User: How does this starting minibinder sit on its target, a YugN-like family protein?

Target sequence: MLIENSNLEGMTSDLGHLDKESEKIGFVRWQWEYTRATYDLKFTNGTDEYFLRFNTRAIEGKLENPDAVLKIEHIYIGRATFPHGLDYESPVPENILKAAKGKLEELKQALA

Starting design: NIEEIVMEVKKELGKRYPDFVFIEFFGDIAKVLAIDSENDLKVLIEGEDGKIKLITKKGNELEFEPESAEEVIKTVQEFIDSQ

Here is the predicted structure of the unmutated complex.
Amino acid sequence: MLIENSNLEGMTSDLGHLDKESEKIGFVRWQWEYTRATYDLKFTNGTDEYFLRFNTRAIEGKLENPDAVLKIEHIYIGRATFPHGLDYESPVPENILKAAKGKLEELKQALA
Amino acid sequence: NIEEIVMEVKKELGKRYPDFVFIEFFGDIAKVLAIDSENDLKVLIEGEDGKIKLITKKGNELEFEPESAEEVIKTVQEFIDSQ
Repeated sequence: MLIENSNLEGMTSDLGHLDKESEKIGFVRWQWEYTRATYDLKFTNGTDEYFLRFNTRAIEGKLENPDAVLKIEHIYIGRATFPHGLDYESPVPENILKAAKGKLEELKQALA
Repeated sequence: NIEEIVMEVKKELGKRYPDFVFIEFFGDIAKVLAIDSENDLKVLIEGEDGKIKLITKKGNELEFEPESAEEVIKTVQEFIDSQ
């Protein structure tokens, strides 16, 4: 499920600051490329797991350097599939979606 | 071990409080945040060195050495109910 109204998409931050502030909220960064990273926040409700995910792209420098400037791209939420997939078709419970939007606002304020 | 106790506590709290949303912190020792849909803190649970630490919205802290997950669950429920 795409999250469209966060006002977080398009924001920029250096890697070091983004890592620090997102980690405080519970996000985990993983790096597949020198210029792209994905950040996941896992929510659990009973036995079900959900990822709030945002993708980033380096617009200055590379991810090996904490001074690299990352741009936040699209933001997704979905039921977690093993190991790092999202199920876009399964419904996301309203309490999870609302909590996730609150965490996005928290991140937006930390990056501002 | 304390990590197994924390994860069992999370599982049981999820059954007893269906409105709770749980966040696990990676890279830390066993640390679990329980919130509601408004992001209000219900309890922060930390497990380290054989001890459980419970932290509330008001910043009250309780630390103890649990013998079982059942003991922690009972303590958490009493802690939440006293708020």

Reply: The structures and binding effects here are all computed, and none has been checked by experiment. The binder's first strand lies along a target strand, with binder Phe22 making a backbone hydrogen bond to target Thr44. On either side, binder Val21 rests against target Phe43, Asn95, Ile96 and Ala99, and binder Ile23 against target Leu41, Phe43 and Lys103. Further along, binder Glu24 forms a salt bridge with target Lys42, while binder Phe25 and Phe26 cover target Ile25, Gly26 and Val28. The binder's loop from Ser37 to Asn39 meets the target helix around Lys98.

User: Does swapping the binder's phenylalanine 26 to leucine hurt binding?

Reply: Yes, it is predicted to hurt. This loop residue touches target Val28 both before and after the swap, so the contacts don't explain the drop. The starting design remains the current lead.

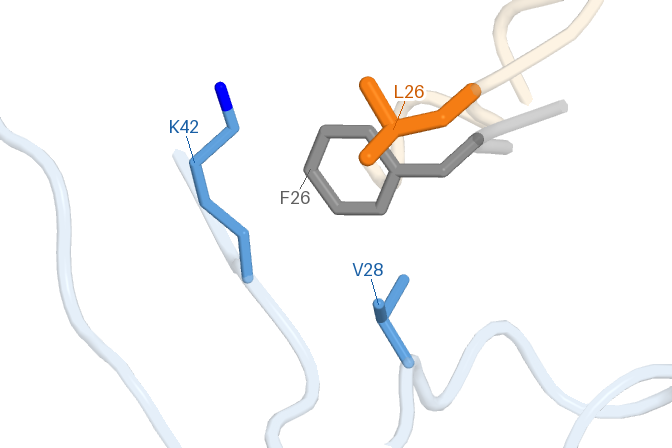
Phenylalanine 26 to leucine, with the old side chain gray, the new one orange, and target Val28 and Lys42 blue. These views use one predicted model apiece and draw its polar contacts as dashes; the discussion ignores those that don't recur across predictions.

User: How would you categorise phenylalanine 22 to tyrosine together with phenylalanine 26 to arginine?

Reply: Affinity-reducing, by prediction. Both positions keep their contacts, with target Thr44 and Val28 respectively, but the binder's loop at Ser37 and Glu38 loses its packing against target Asn95 and Lys98. Neither swap can be blamed alone.

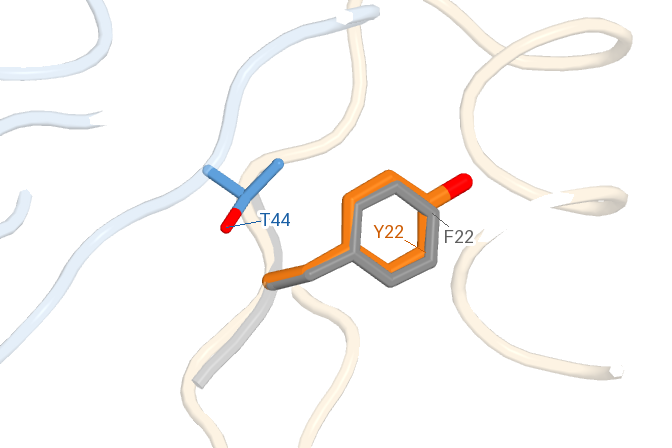
Phenylalanine 22 to tyrosine, beside target Thr44.

User: Does phenylalanine 22 to tryptophan, with phenylalanine 26 to valine, disrupt association?

Reply: Yes, modelled association is badly disrupted. Binder Val26 still meets target Val28, and binder Trp22 keeps the backbone bond to target Thr44 but stops packing against it. The bond from binder Asn39 to target Ala99 also goes. The larger ring may fit poorly, though either swap could be responsible.

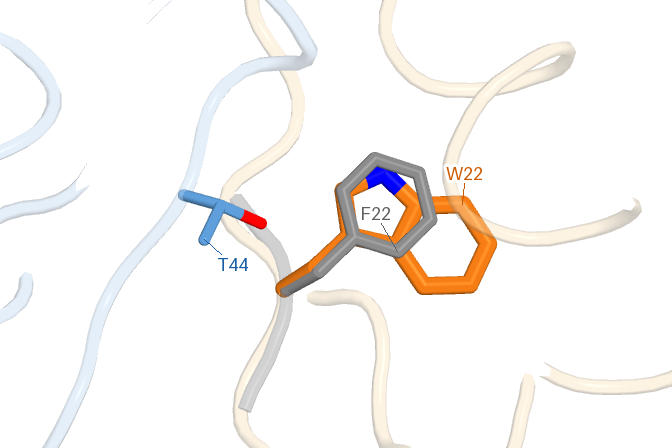
Phenylalanine 22 to tryptophan, beside target Thr44.

User: Would asparagine 39 to valine tighten or loosen the grip?

Reply: Loosen it greatly, the prediction says. Binder Asn39 hydrogen-bonds to the backbone of target Ala99 and lies against Gly102. Valine's side chain cannot make that bond, which may be why this candidate has no reliable placement on the target.

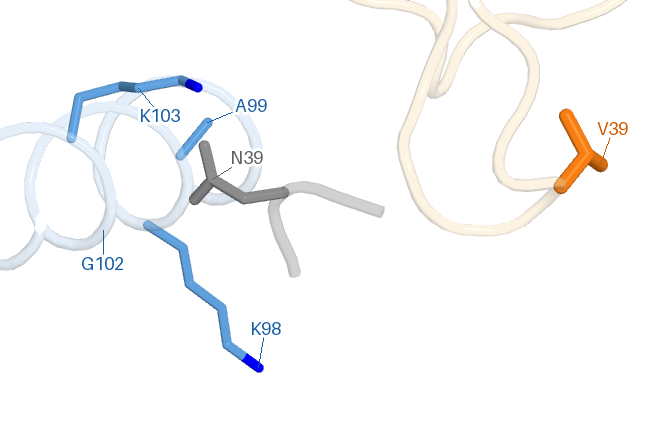
Asparagine 39 to valine, laid onto the earlier pose beside target Lys98, Ala99, Gly102 and Lys103.

User: Does phenylalanine 26 to methionine hurt binding?

Reply: No, predicted binding is essentially unchanged. The flexible methionine takes over the ring's contact with target Val28, although binder Glu24 loses its salt bridge to target Lys42. The starting design is still the current lead.

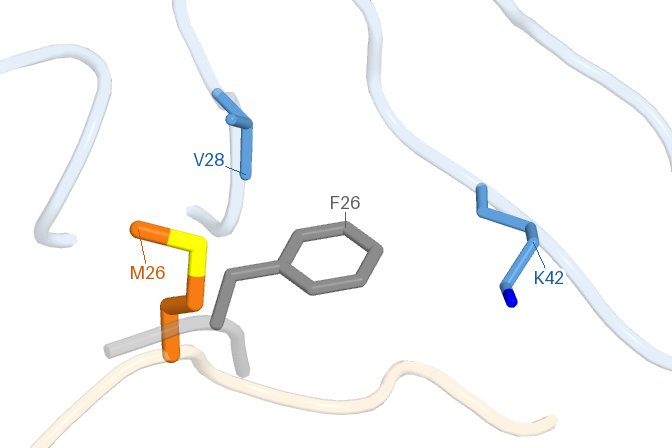
Phenylalanine 26 to methionine, with target Val28 and Lys42.

User: Is phenylalanine 26 to glutamate affinity-enhancing, affinity-reducing or neutral?

Reply: Affinity-enhancing in the model, so this candidate becomes the current lead. Binder Glu26 still rests on target Val28, while binder Glu24 loses its salt bridge to target Lys42 and binder Glu38 stops packing against target Lys98. A negative charge may suit the neighbourhood of target Lys42, but no new salt bridge appears, and the contacts leave the gain unexplained.

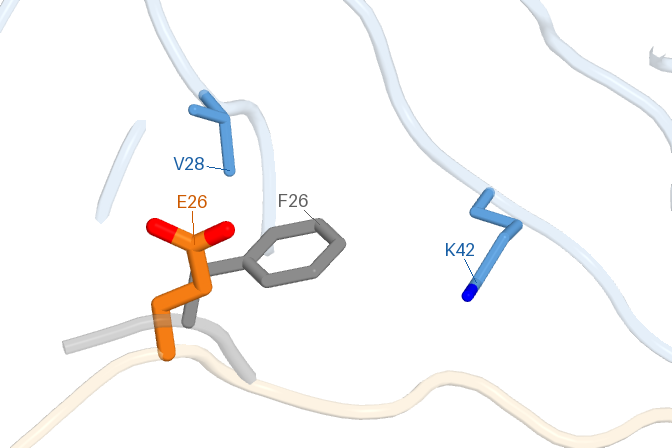
Phenylalanine 26 to glutamate, with target Val28 and Lys42.

User: Does serine 37 to leucine disrupt association?

Reply: Yes, severely, according to the prediction. Leucine still touches target Asn95 and Lys98, but the backbone bond that binder Ser37 makes to target Ala99 in the current lead disappears, as does binder Asn39's bond to that residue. The first strand loses some packing too, and new polar contacts elsewhere don't compensate. Leucine may be too long for this loop to sit properly against the helix.

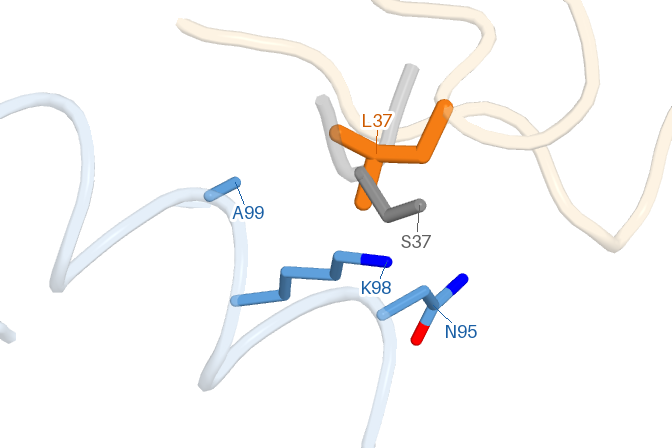
Serine 37 to leucine, with target Asn95, Lys98 and Ala99.

User: Would valine 21 to alanine plus isoleucine 23 to lysine tighten or loosen the grip?

Reply: They are expected to loosen it sharply, and no dependable bound arrangement emerges. Both original side chains press against the target's hydrophobic patch around Phe43. Shrinking one and charging the other probably undermines that packing, though their effects can't be separated here.

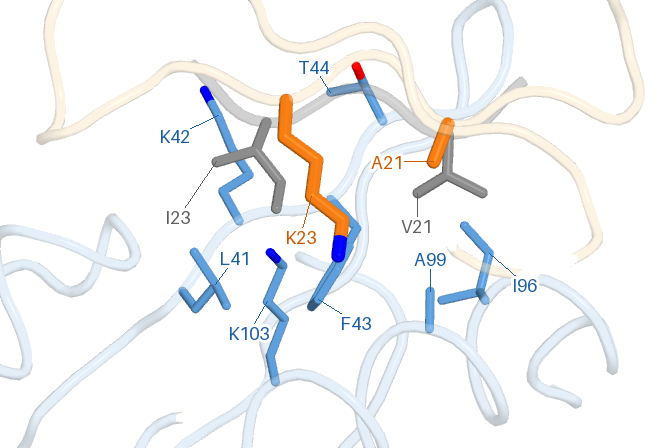
Valine 21 to alanine and isoleucine 23 to lysine, laid onto the earlier pose near target Leu41, Phe43, Ile96 and Lys103.

User: Does changing the binder's lysine 42 to glutamate hurt binding?

Reply: No, it is predicted to help. Binder Lys42, on the third strand, has no steady partner, whereas glutamate forms a salt bridge with target Lys103. That attraction plausibly outweighs the like charge of nearby target Glu106. Binder Asp19 gains a backbone bond to target Asn95 and binder Ile35 settles on target Ala99, while a few contacts go, including binder Asn39's bond to Ala99. The current lead now carries Glu26 and Glu42.

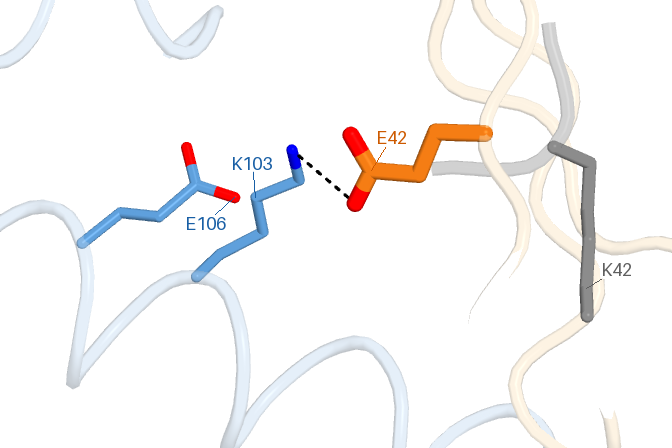
Lysine 42 to glutamate, with the old binder laid onto the new pose beside target Lys103 and Glu106.

User: How would you categorise aspartate 19 to asparagine?

Reply: Affinity-neutral, as computed. This binder loop residue keeps its backbone hydrogen bond to target Asn95, which suggests that its charge matters little. The swap is not carried forward.

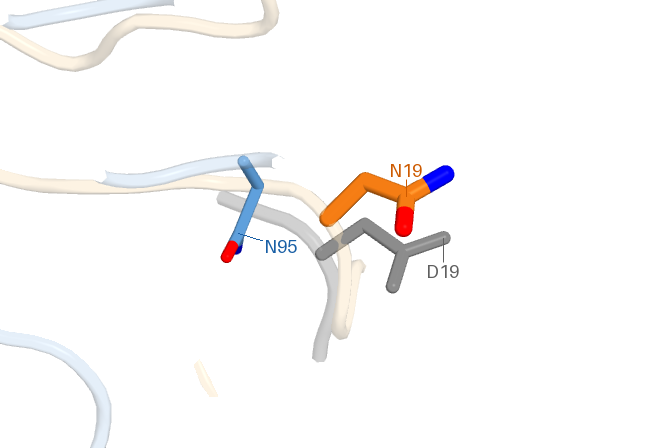
Aspartate 19 to asparagine, beside target Asn95.

User: Does phenylalanine 22 to histidine disrupt association?

Reply: Yes, the predicted disruption is large, and the candidate cannot be placed with confidence. In the current lead, binder Phe22's only steady contact is its backbone bond to target Thr44, which histidine could also make. Perhaps the more hydrophobic phenyl ring helps hold the binder's strand in shape.

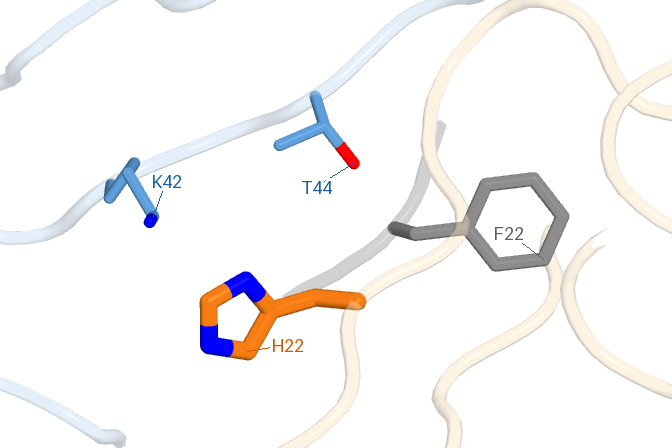
Phenylalanine 22 to histidine, laid onto the earlier pose beside target Lys42 and Thr44.

User: Would isoleucine 23 to asparagine tighten or loosen the grip?

Reply: Loosen it greatly in the model, leaving no trustworthy pose. Binder Ile23 nestles against target Leu41, Phe43 and Lys103. A small polar amide is probably a poor match for those nonpolar side chains and the lysine's hydrocarbon stem.

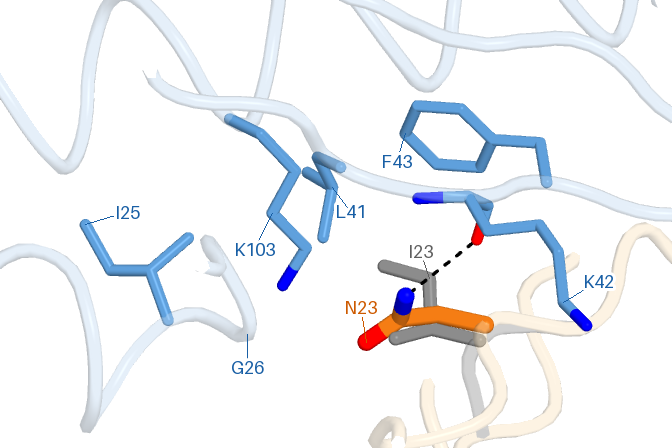
Isoleucine 23 to asparagine, with target Ile25, Leu41, Phe43 and Lys103.

User: Does proline 18 to tyrosine hurt binding?

Reply: Yes, predicted binding suffers heavily, and the binder's position becomes uncertain. Binder Pro18 only grazes target Asn45 and Asn95, so direct contacts hardly account for this. Proline restricts the backbone and may set up the loop leading into the first strand.

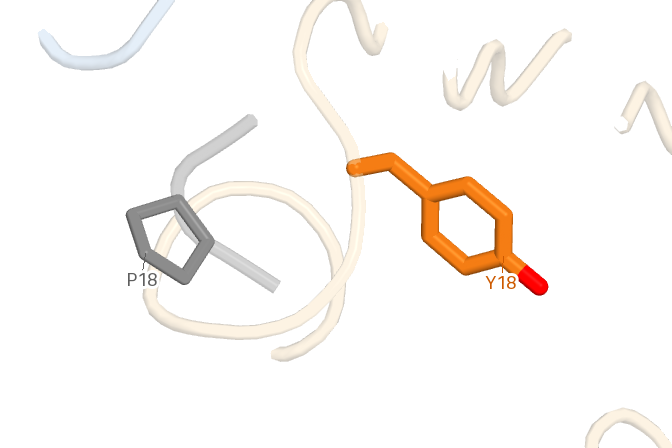
Proline 18 to tyrosine, laid onto the earlier pose, with no target residue close enough to draw.

User: Which category fits isoleucine 23 to tyrosine?

Reply: Strongly affinity-reducing, by prediction. Isoleucine's fit against target Leu41, Phe43 and Lys103 gives way to a complex with no clear arrangement. Since asparagine also fares badly, the site seems to need a suitable size and shape as well as hydrophobicity.

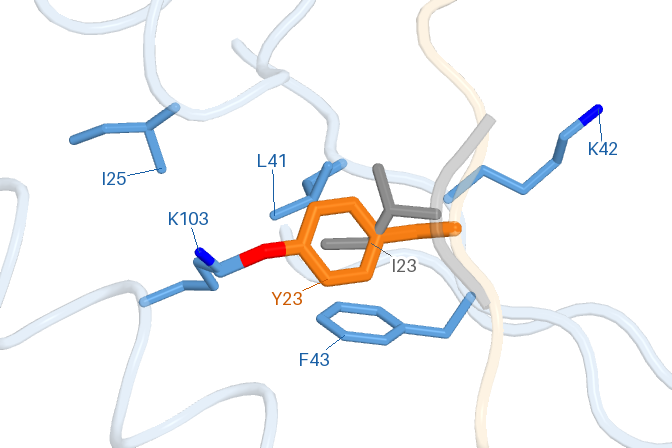
Isoleucine 23 to tyrosine, with target Ile25, Leu41, Phe43 and Lys103.

User: Does aspartate 19 to leucine, with isoleucine 23 to glutamine, disrupt association?

Reply: Yes, computed association is much weaker. Binder Gln23 keeps isoleucine's packing partners and adds hydrogen bonds to target Lys103 and the backbone of target Ile25. But the binder shifts: its Val21 leaves target Phe43, and its Glu42 loses the salt bridge. Binder Leu19 merely brushes target Asn95, without the earlier bond. Whichever swap is responsible, the added hydrogen bonds don't appear to repay the losses.

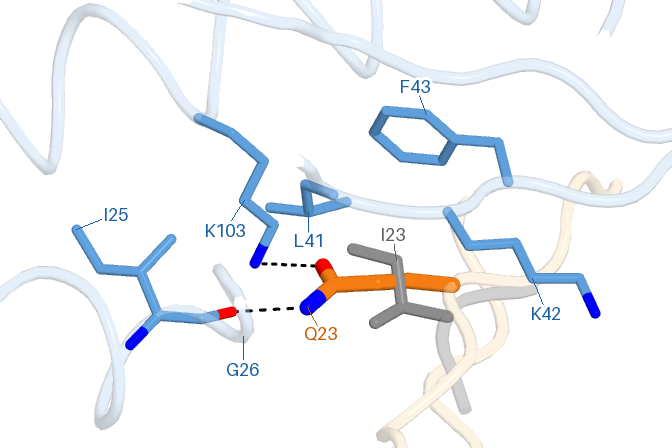
Isoleucine 23 to glutamine, with target Ile25, Leu41, Phe43 and Lys103.

User: Would phenylalanine 22 to threonine tighten or loosen the grip?

Reply: It is expected to loosen it a great deal. The backbone bond to target Thr44 survives, and threonine generally suits strands, so neither explains the loss. As with histidine, the result hints that phenylalanine supports the binder's own structure.

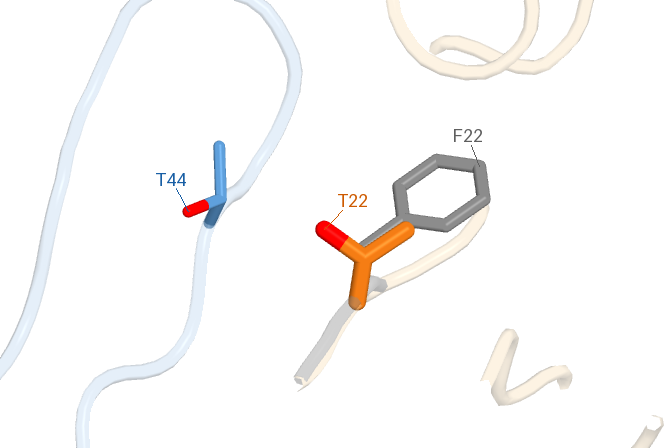
Phenylalanine 22 to threonine, beside target Thr44.

User: Does serine 37 to valine, with valine 72 to alanine, hurt binding?

Reply: No, the pair improves predicted binding, and both swaps join the current lead. Where binder Ser37 touches only target Lys98, valine reaches Asn95, Lys98 and Ala99. Binder Pro18 and Phe20 also gain backbone hydrogen bonds with target Asn45. Compact valine may fit where leucine does not. Position 72, in the binder's second helix, has no steady target contact either way, but an indirect contribution can't be excluded.

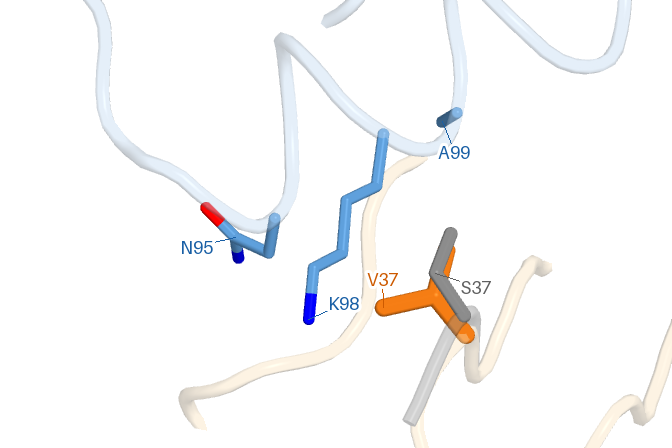
Serine 37 to valine, with target Asn95, Lys98 and Ala99.

User: How would you categorise isoleucine 35 to leucine?

Reply: Affinity-reducing in the model. Ile35, on the binder's second strand, sits against target Ala99, whereas leucine only skims Ala99 and Lys103. The backbone bonds to target Asn45 vanish as well. Moving the side chain's branch point apparently spoils a close fit.

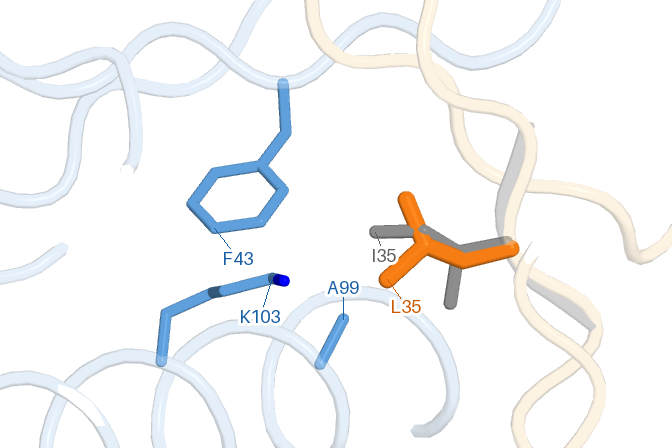
Isoleucine 35 to leucine, with target Phe43, Ala99 and Lys103.

User: Does phenylalanine 22 to arginine disrupt association?

Reply: Yes, it is predicted to disrupt it severely. Binder Phe22 pairs with the backbone of target Thr44, but with arginine no convincing complex is found. A flexible, charged side chain may fail to support the strand, consistent with the other polar replacements here.

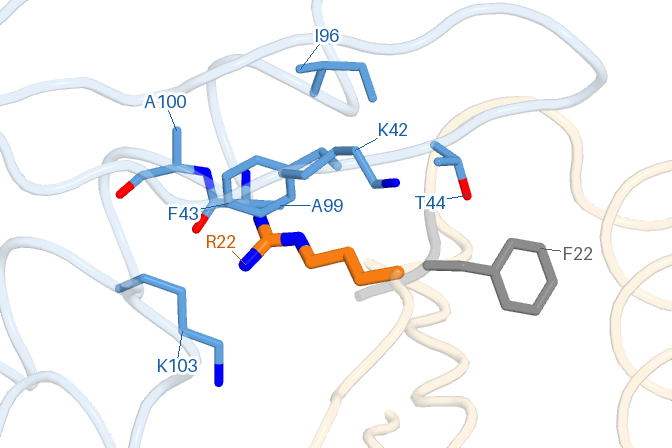
Phenylalanine 22 to arginine, laid onto the earlier pose near target Lys42, Phe43 and Thr44.

User: Which design comes out best overall?

Reply: The candidate combining phenylalanine 26 to glutamate, serine 37 to valine, lysine 42 to glutamate and valine 72 to alanine. Its predicted binding is far better than the starting design's, and its interface is modelled with confidence.

Its sequence is: NIEEIVMEVKKELGKRYPDFVFIEFEGDIAKVLAIDVENDLEVLIEGEDGKIKLITKKGNELEFEPESAEEAIKTVQEFIDSQ

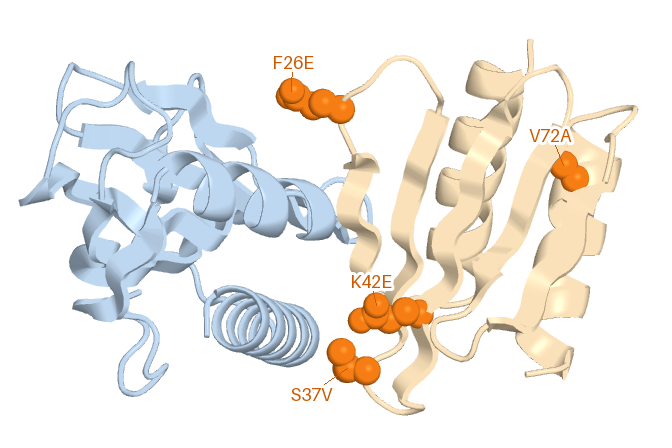
The whole final complex, with the target pale blue, the binder pale orange, and side chains that differ from the start as orange spheres.

User: What does this target want from a binder?

Reply: The predictions favor a strand that pairs with target Thr44 and places branched hydrophobic side chains, binder Val21 and Ile23, around target Phe43. Phenylalanine is preferred between them, even though its steady contact is through the backbone. Binder Phe25 extends the packing to target Ile25 and Gly26, while the binder's loop from Pro18 to Phe20 makes backbone bonds with target Asn45 and Asn95.

Against the target helix, they favor isoleucine at binder position 35 and probably a compact valine at 37, which is seen only alongside Ala72. Glutamate suits binder position 42, opposite target Lys103, and also 26, for less clear reasons.

They disfavor polar or bulky aromatic residues at binder position 23, leucine at 26, 35 or 37, tyrosine at 18, and valine in place of a hydrogen-bonding Asn39. Above all, they favor keeping the central strand's fit intact and making gains around its edges.